Side-chain edits in a nanobody modelled against a polymerase beta nucleotidyltransferase domain

The starting design is a nanobody (VHH) that sets all three CDR loops against helices and strands of a polymerase beta nucleotidyltransferase domain-containing protein from Thermoproteaceae. No binder here has been made or tested; all structures and outcomes are computed. Numbering is sequential along each chain.

Target sequence: MSIRWFNLEPAERERVERILAQLLTSEEKVALAFIFGSFLGGGPFRYIDVAIWLAEEGDPVDAALYAEKLAARLTKAVGIPVDVAVINFGPGWLKHRALRGKPLVVKDEVAYAALWANVIDERLGLAHHGYTQE

Starting nanobody sequence: QVQLQESGGGLVQSGGSLRLSCAASRNIAILNIMGWYRQAPGNQRELVASIDNLGDTDYVDSVKGRFTISRDIAENTVYLQMNSLNPEDTAVYYCKGEREVAVTTYDYWGKGTQVTVSS

A model of the two together, with the target as the first chain:
Amino acid sequence: MSIRWFNLEPAERERVERILAQLLTSEEKVALAFIFGSFLGGGPFRYIDVAIWLAEEGDPVDAALYAEKLAARLTKAVGIPVDVAVINFGPGWLKHRALRGKPLVVKDEVAYAALWANVIDERLGLAHHGYTQE
Amino acid sequence: QVQLQESGGGLVQSGGSLRLSCAASRNIAILNIMGWYRQAPGNQRELVASIDNLGDTDYVDSVKGRFTISRDIAENTVYLQMNSLNPEDTAVYYCKGEREVAVTTYDYWGKGTQVTVSS
């Protein structure tokens, strides 16, 4: 990971977001995409965290390889290190972080709604399975 | 484009209850935050209650403990349960939805529903 820090003015942040949104929209395999992490904080950051939901899940190894190549293309396009995580196979906490971030691409509104419902149900399920469950 | 339609308004006696509904034409999960606003004649429209995609809520002080905002994603509907109503709650109540994708923010407003609380 680079030790370089970035600190972008609001107009520059908007430009980066627009470029990422355009490139991610053009990715046929990407149904949903999100920015999350320190980039959204408005202060200095070292890299941009992007989460993607693939239209077809396929094999997890192939998905991870795709994400790595996509991260390289996005990094080249914006001149800032971009990390890409595939959340189809990810743990609940990663899906939760992505959804709490900022949506860049929402091609499949049904999948988006289902993802939210799943994350909310997991939160409620954890509360129901506490010490007082049954 | 998201269309919002309020219902459930009407005339109620002081101390009574009403439940407002806001039906959305599209899946409400695409809206980052939904809320209820109200406007009495001659006043500015003010926020009453809001709910985000995680279900976290916020209320204006004057309705805390009396009003409850909730949503049903499966039914694409947001509710406002209004208890212990008083004449100061009389207003047109509007449903609002906010959607943010990339650098673009969209606001959607319903047409409003009248709530009248008699003494």

CDR1 lies along the target helix bearing Glu109, Tyr112, Ala113 and Trp116. CDR2 also meets Trp116 and extends to target His96, Arg100 and Arg123, while CDR3 follows the target strand from Lys102 to Leu104. Every edit is in the binder, and each variant is compared with the template, the best design so far.

The first variant, Arg26Tyr + Ala29Thr, alters a CDR1 salt bridge to target Glu109 and a contact with Ala113 and Trp116. If these edits are made, the template is predicted to be matched as a binder, so it stays. Tyr26 has no steady partner and Thr29 only grazes the helix, but binder Ile73 gains target Ile120, which may compensate.

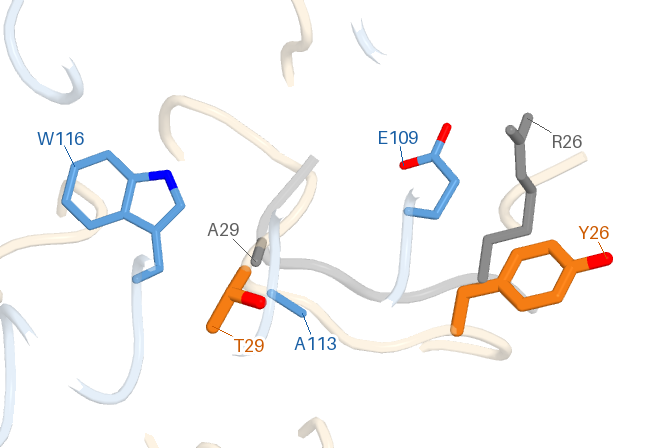
Arg26Tyr + Ala29Thr near target Glu109, Ala113 and Trp116, with old side chains gray, new ones orange and target residues blue. Here and below, any dashes link polar atoms that lie close in one sampled model; the text follows the consensus of the predictions, so the two can differ.

Ile30Met + Leu54Tyr replaces an isoleucine resting on target Glu109 and Tyr112 and a CDR2 leucine against His96, Arg100 and Trp116. When the pair is introduced, the modelled complex is weaker. No reliable pose emerges, and neither edit can be singled out.

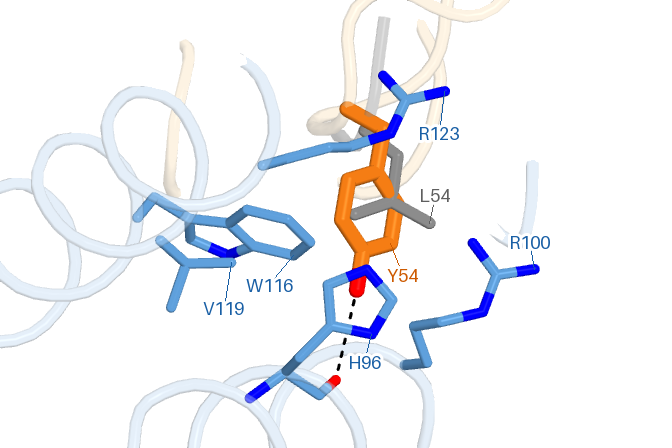
Leu54Tyr with target His96, Arg100, Trp116 and Arg123.

Asn53Phe exchanges a small CDR2 amide that leans on target Trp116. The change decreases predicted affinity and leaves the binder's placement uncertain. A rigid ring may be too bulky here.

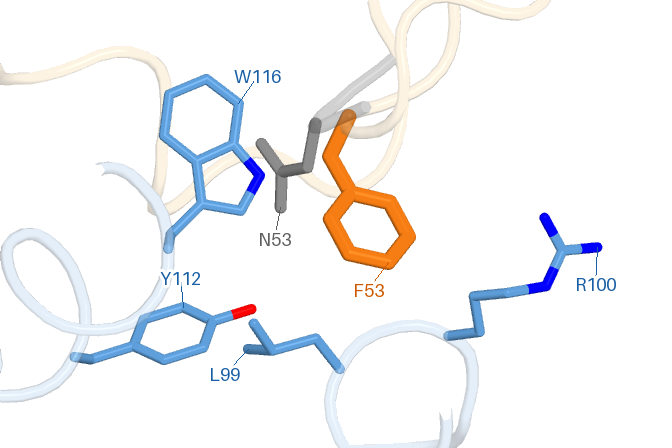
Asn53Phe with target Tyr112 and Trp116.

Leu54Phe alone revisits the leucine among target His96, Arg100 and Trp116. With it in place, the binder is expected to outbind the template, and the variant becomes the new template. Phe54 keeps those contacts and the backbone hydrogen bond to target Arg123 while adding Leu99, suggesting that the ring fills this site more completely.

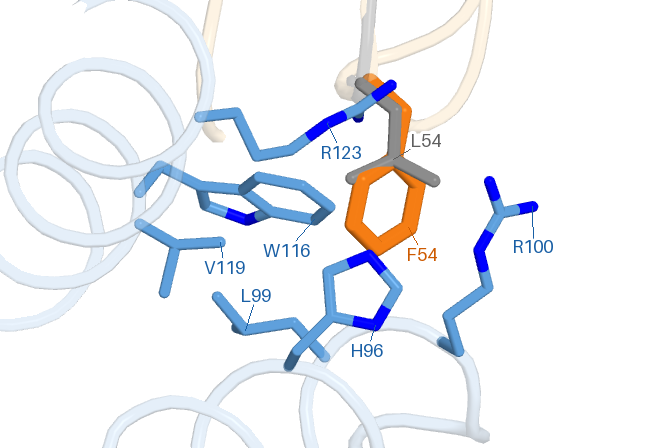
Leu54Phe with target His96, Leu99, Arg100, Trp116 and Arg123.

Arg26Lys + Asn53Gln changes the partner of target Glu109 and lengthens the amide on Trp116. The template is outperformed in the prediction, and both edits are carried forward. Lys26 preserves the salt bridge, while Gln53 hydrogen-bonds to target Tyr112 and makes a backbone hydrogen bond with Trp116. Binder Arg71 and Ile73 also reach Trp116, although Phe54 gives up that residue and its Arg123 bond while gaining Ile120. Glutamine's reach may help, but the gain belongs to the pair.

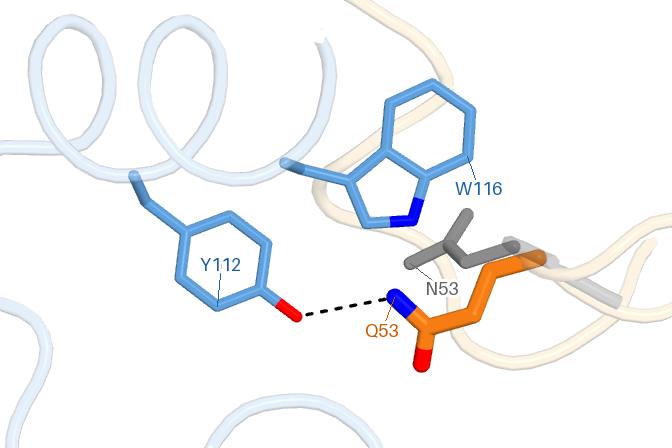
Asn53Gln with target Tyr112 and Trp116.

Gln53Val substitutes the residue now bonded to target Tyr112 and Trp116. The computed complex is far weaker, with no dependable pose. A short, branched side chain without polar groups presumably cannot replace the bond to Tyr112.

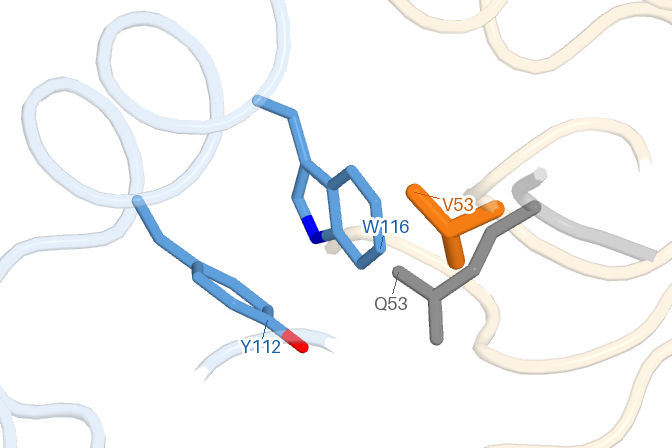
Gln53Val with target Tyr112 and Trp116.

Ala29Glu + Ala102Tyr changes the alanine on target Ala113 and Trp116 and the CDR3 alanine that makes backbone bonds with Lys102 and Pro103 and touches Leu104. Predicted affinity falls sharply, and the binder finds no settled position. Charge on a nonpolar patch and bulk beside the strand are both plausible causes.

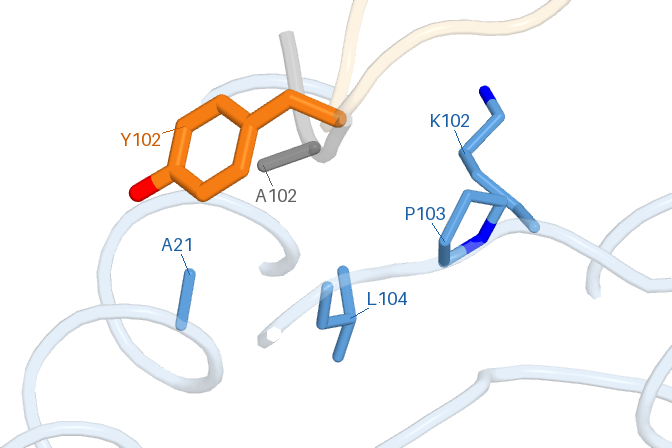
Ala102Tyr with target Ala21, Lys102, Pro103 and Leu104.

Ile30Leu + Val101Ala reshapes a contact with target Glu109 and trims a CDR3 contact with Val106. With these edits, the binder is expected to underperform the template by a wide margin. The pose is unresolved, so a need for close shape matching at either position is only an inference.

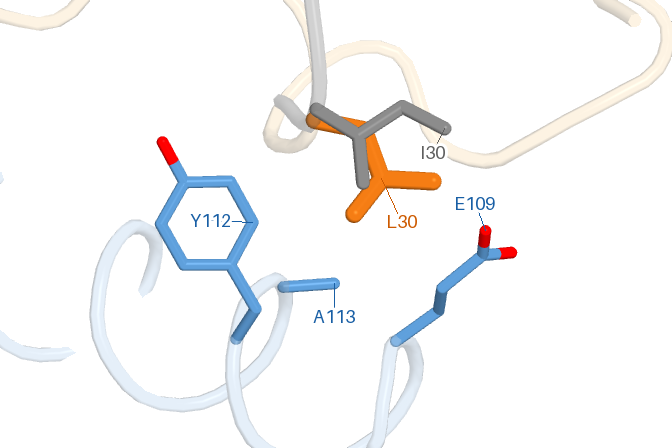
Ile30Leu with target Glu109, Tyr112 and Ala113.

Ala29Met + Glu98Arg extends the side chain on target Ala113 and Trp116 and reverses a CDR3 charge that has no steady target contact. This variant is predicted to be the better binder and becomes the template. Met29 additionally reaches target Ile120, binder Ile30 gains Tyr112, and Phe54 shifts from Ile120 back to His96 and Trp116. The Gln53 backbone bond and the Arg71 contact are lost. Wider nonpolar coverage is a likely benefit, though Arg98, still without a partner, could contribute indirectly.

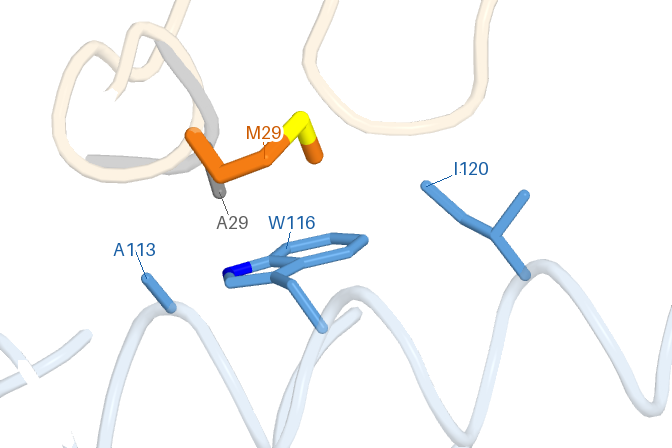
Ala29Met with target Ala113, Trp116 and Ile120.

Asn27Tyr enlarges a CDR1 residue touching target Ala113. The modelled complex is about as tight as before, and the template is unchanged. Tyr27 adds target Val110, perhaps offset by lost packing of binder Phe54 on Arg123 and of binder Arg99 on Glu109.

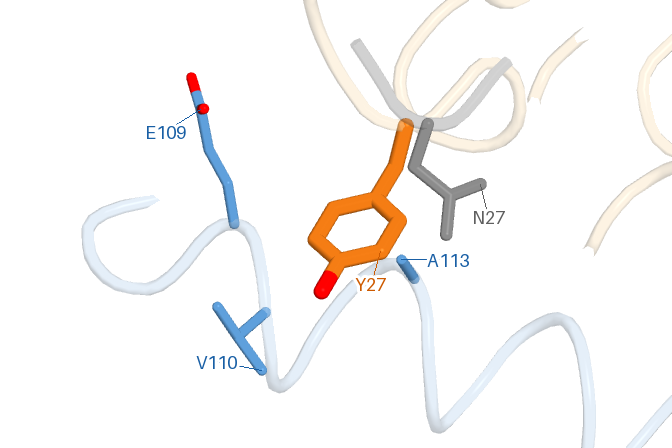
Asn27Tyr with target Glu109, Val110 and Ala113.

Ala102Val adds two methyl groups where the binder follows target Lys102, Pro103 and Leu104. The edit greatly decreases predicted affinity. Val102 retains the backbone bonds and adds target Glu17 and Ala21, but binder Val101 loses Leu104 and Val106. The extra bulk seems to displace its neighbour from the strand.

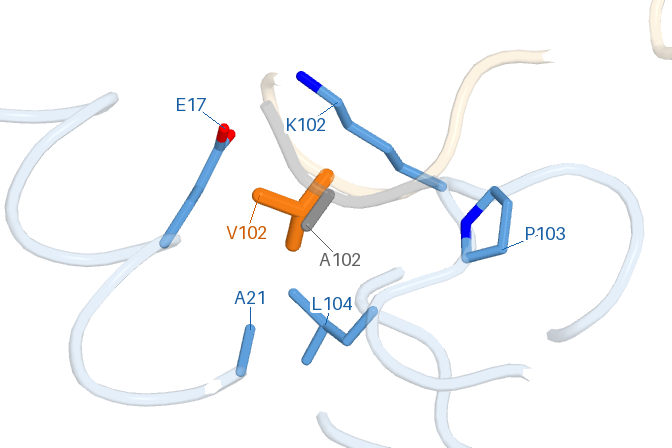
Ala102Val with target Glu17, Ala21, Lys102, Pro103 and Leu104.

Asp56Trp + Arg99Asn replaces the binder's salt-bridge partners for target Arg123 and Glu109, respectively. The binder is computed to fall far short of the template. Neither new residue holds a contact, and Met29 and Phe54 lose packing on target Ile120 and Arg123. The missing charge pairs probably matter, although their separate shares are unknown.

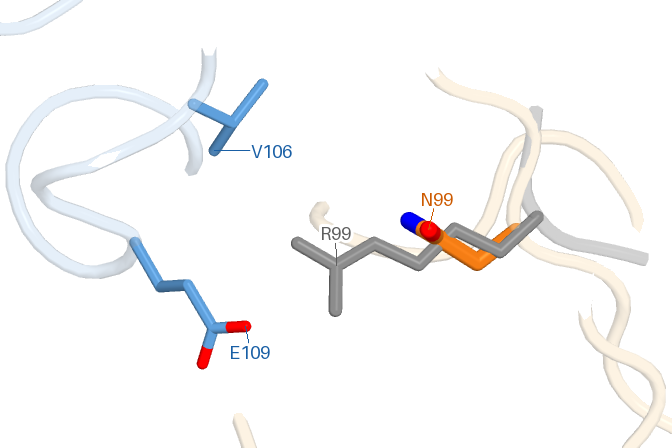
Arg99Asn with target Val106 and Glu109.

Met29Asp changes the side chain spanning target Ala113, Trp116 and Ile120. The template remains much the better binder in the prediction, and the variant has no trustworthy pose. A short carboxylate would cover less of this nonpolar surface and be costly to strip of water.

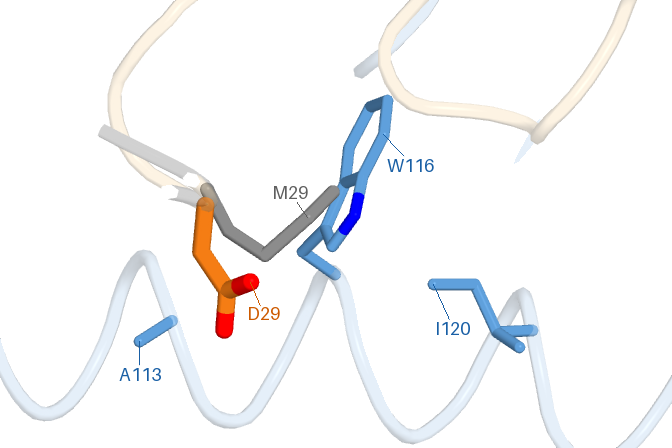
Met29Asp with target Ala113, Trp116 and Ile120.

Ala102Met puts a flexible chain in place of the alanine beside target Lys102, Pro103 and Leu104. The modelled complex is much weaker. Met102 touches target Ala21 and keeps the Pro103 bond but loses Lys102 and Leu104. Binder Val101 again leaves Leu104, so flexibility apparently does not make up for size.

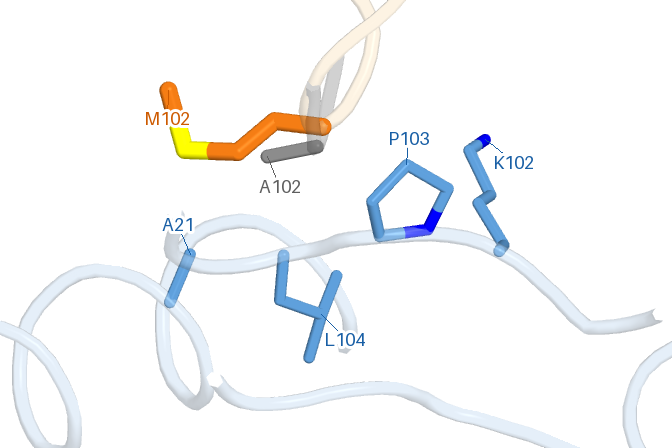
Ala102Met with target Ala21, Lys102, Pro103 and Leu104.

Arg99Lys + Ala102Gln alters the CDR3 salt bridge to target Glu109 and the same strand-bound alanine. Together they lower predicted affinity steeply. Lys99 keeps the bridge but not the packing, and Gln102 bonds to target Thr25 and the backbone of Pro103 and Leu104. However, binder Val101 loses Leu104 and Val103 loses target Glu14, again suggesting a displaced loop.

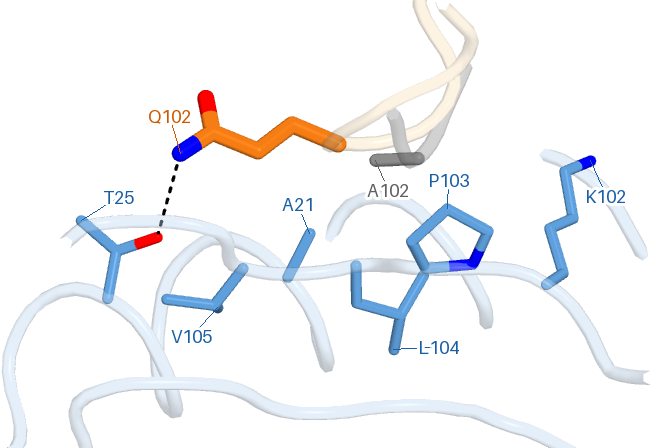
Ala102Gln with target Thr25, Lys102, Pro103 and Leu104.

Met29Tyr + Phe54Lys exchanges the residue on target Ala113, Trp116 and Ile120 and the ring against His96, Arg100, Trp116 and Arg123. The binder is expected roughly to match the template, which is retained. Tyr29 adds target Ala117, whereas Lys54 holds only Arg100 and Trp116, so a gain and a loss may cancel.

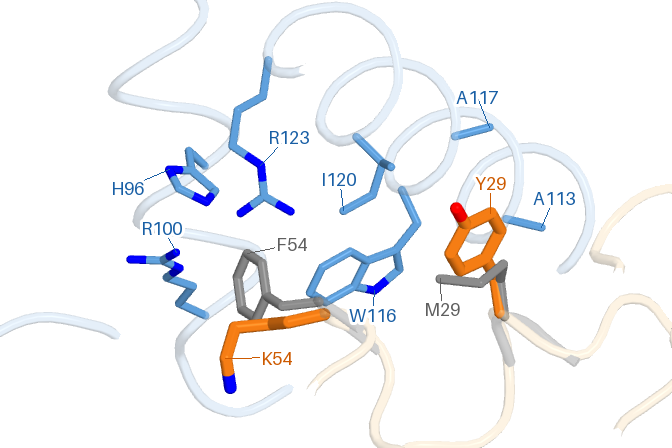
Met29Tyr + Phe54Lys with target His96, Arg100, Trp116, Ala117, Ile120 and Arg123.

Glu100Leu + Val103Tyr changes a CDR3 residue that brushes target Pro103 and another resting on Glu14 and Arg18. The template is predicted to bind far better. Leu100 remains marginal, Tyr103 keeps only Arg18, binder Val101 loses target Leu104, and Ala102 loses its bond to target Lys102. The loop's fit along the strand appears disturbed.

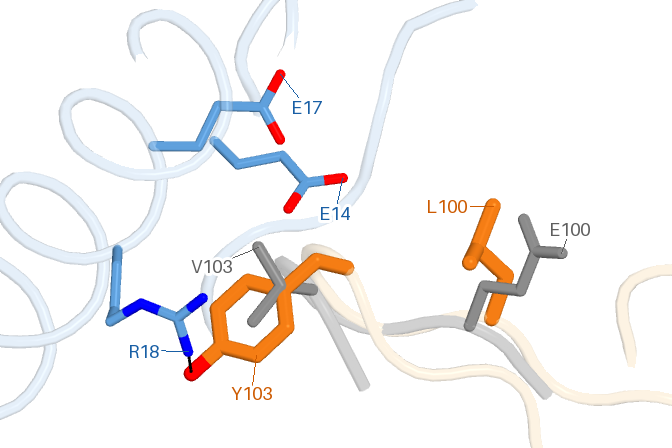
Glu100Leu + Val103Tyr with target Glu14, Glu17 and Arg18.

Asp56Asn + Val101Lys neutralizes the partner of target Arg123 and charges the position covering Leu104 and Val106. The computed complex is far weaker and lacks a reliable pose. Either a lost salt bridge or a charge on nonpolar strand residues could be responsible.

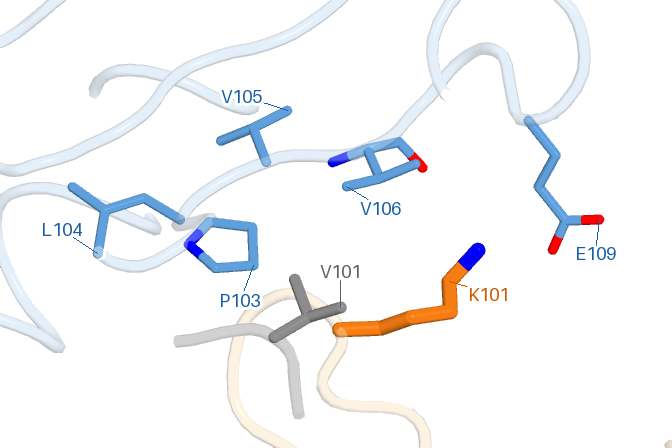
Val101Lys, with the variant laid onto the template's pose, near target Leu104, Val106 and Glu109.

The best design overall carries Arg26Lys + Ala29Met + Asn53Gln + Leu54Phe + Glu98Arg. It is predicted to bind far better than the starting design, with moderate confidence in the modelled interface.

Final nanobody sequence: QVQLQESGGGLVQSGGSLRLSCAASKNIMILNIMGWYRQAPGNQRELVASIDQFGDTDYVDSVKGRFTISRDIAENTVYLQMNSLNPEDTAVYYCKGRREVAVTTYDYWGKGTQVTVSS

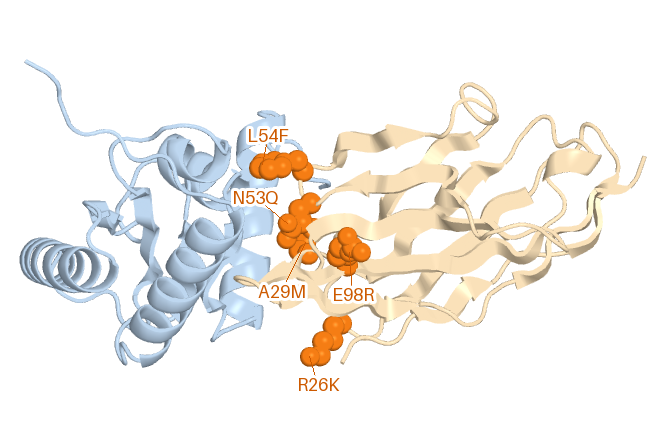
The whole final complex, with the target pale blue, the binder pale orange and side chains that differ from the start as orange spheres.

Against this target, the predictions favor broad coverage of the surface around Trp116. Binder position 29 suits a large, uncharged side chain such as methionine reaching target Ile120, position 53 a glutamine bonding to Tyr112, and position 54 a phenylalanine against His96 and Arg100. Of the retained edits, only Leu54Phe is shown to help on its own. The models also favor keeping Ile30 and the charge pairs of binder Asp56 with target Arg123 and binder Arg99 with target Glu109, although these positions were changed only in combinations. Positions 26 and 27 appear more tolerant.

Along the target strand, the predictions favor small residues: alanine at binder position 102 for a close backbone fit, flanked by Val101 on target Leu104 and Val106 and by Val103 on Glu14 and Arg18. They disfavor acids at 29, phenylalanine or valine at 53, and every larger residue tried at 102, where added contacts appear not to repay the loosening of the neighbouring valine.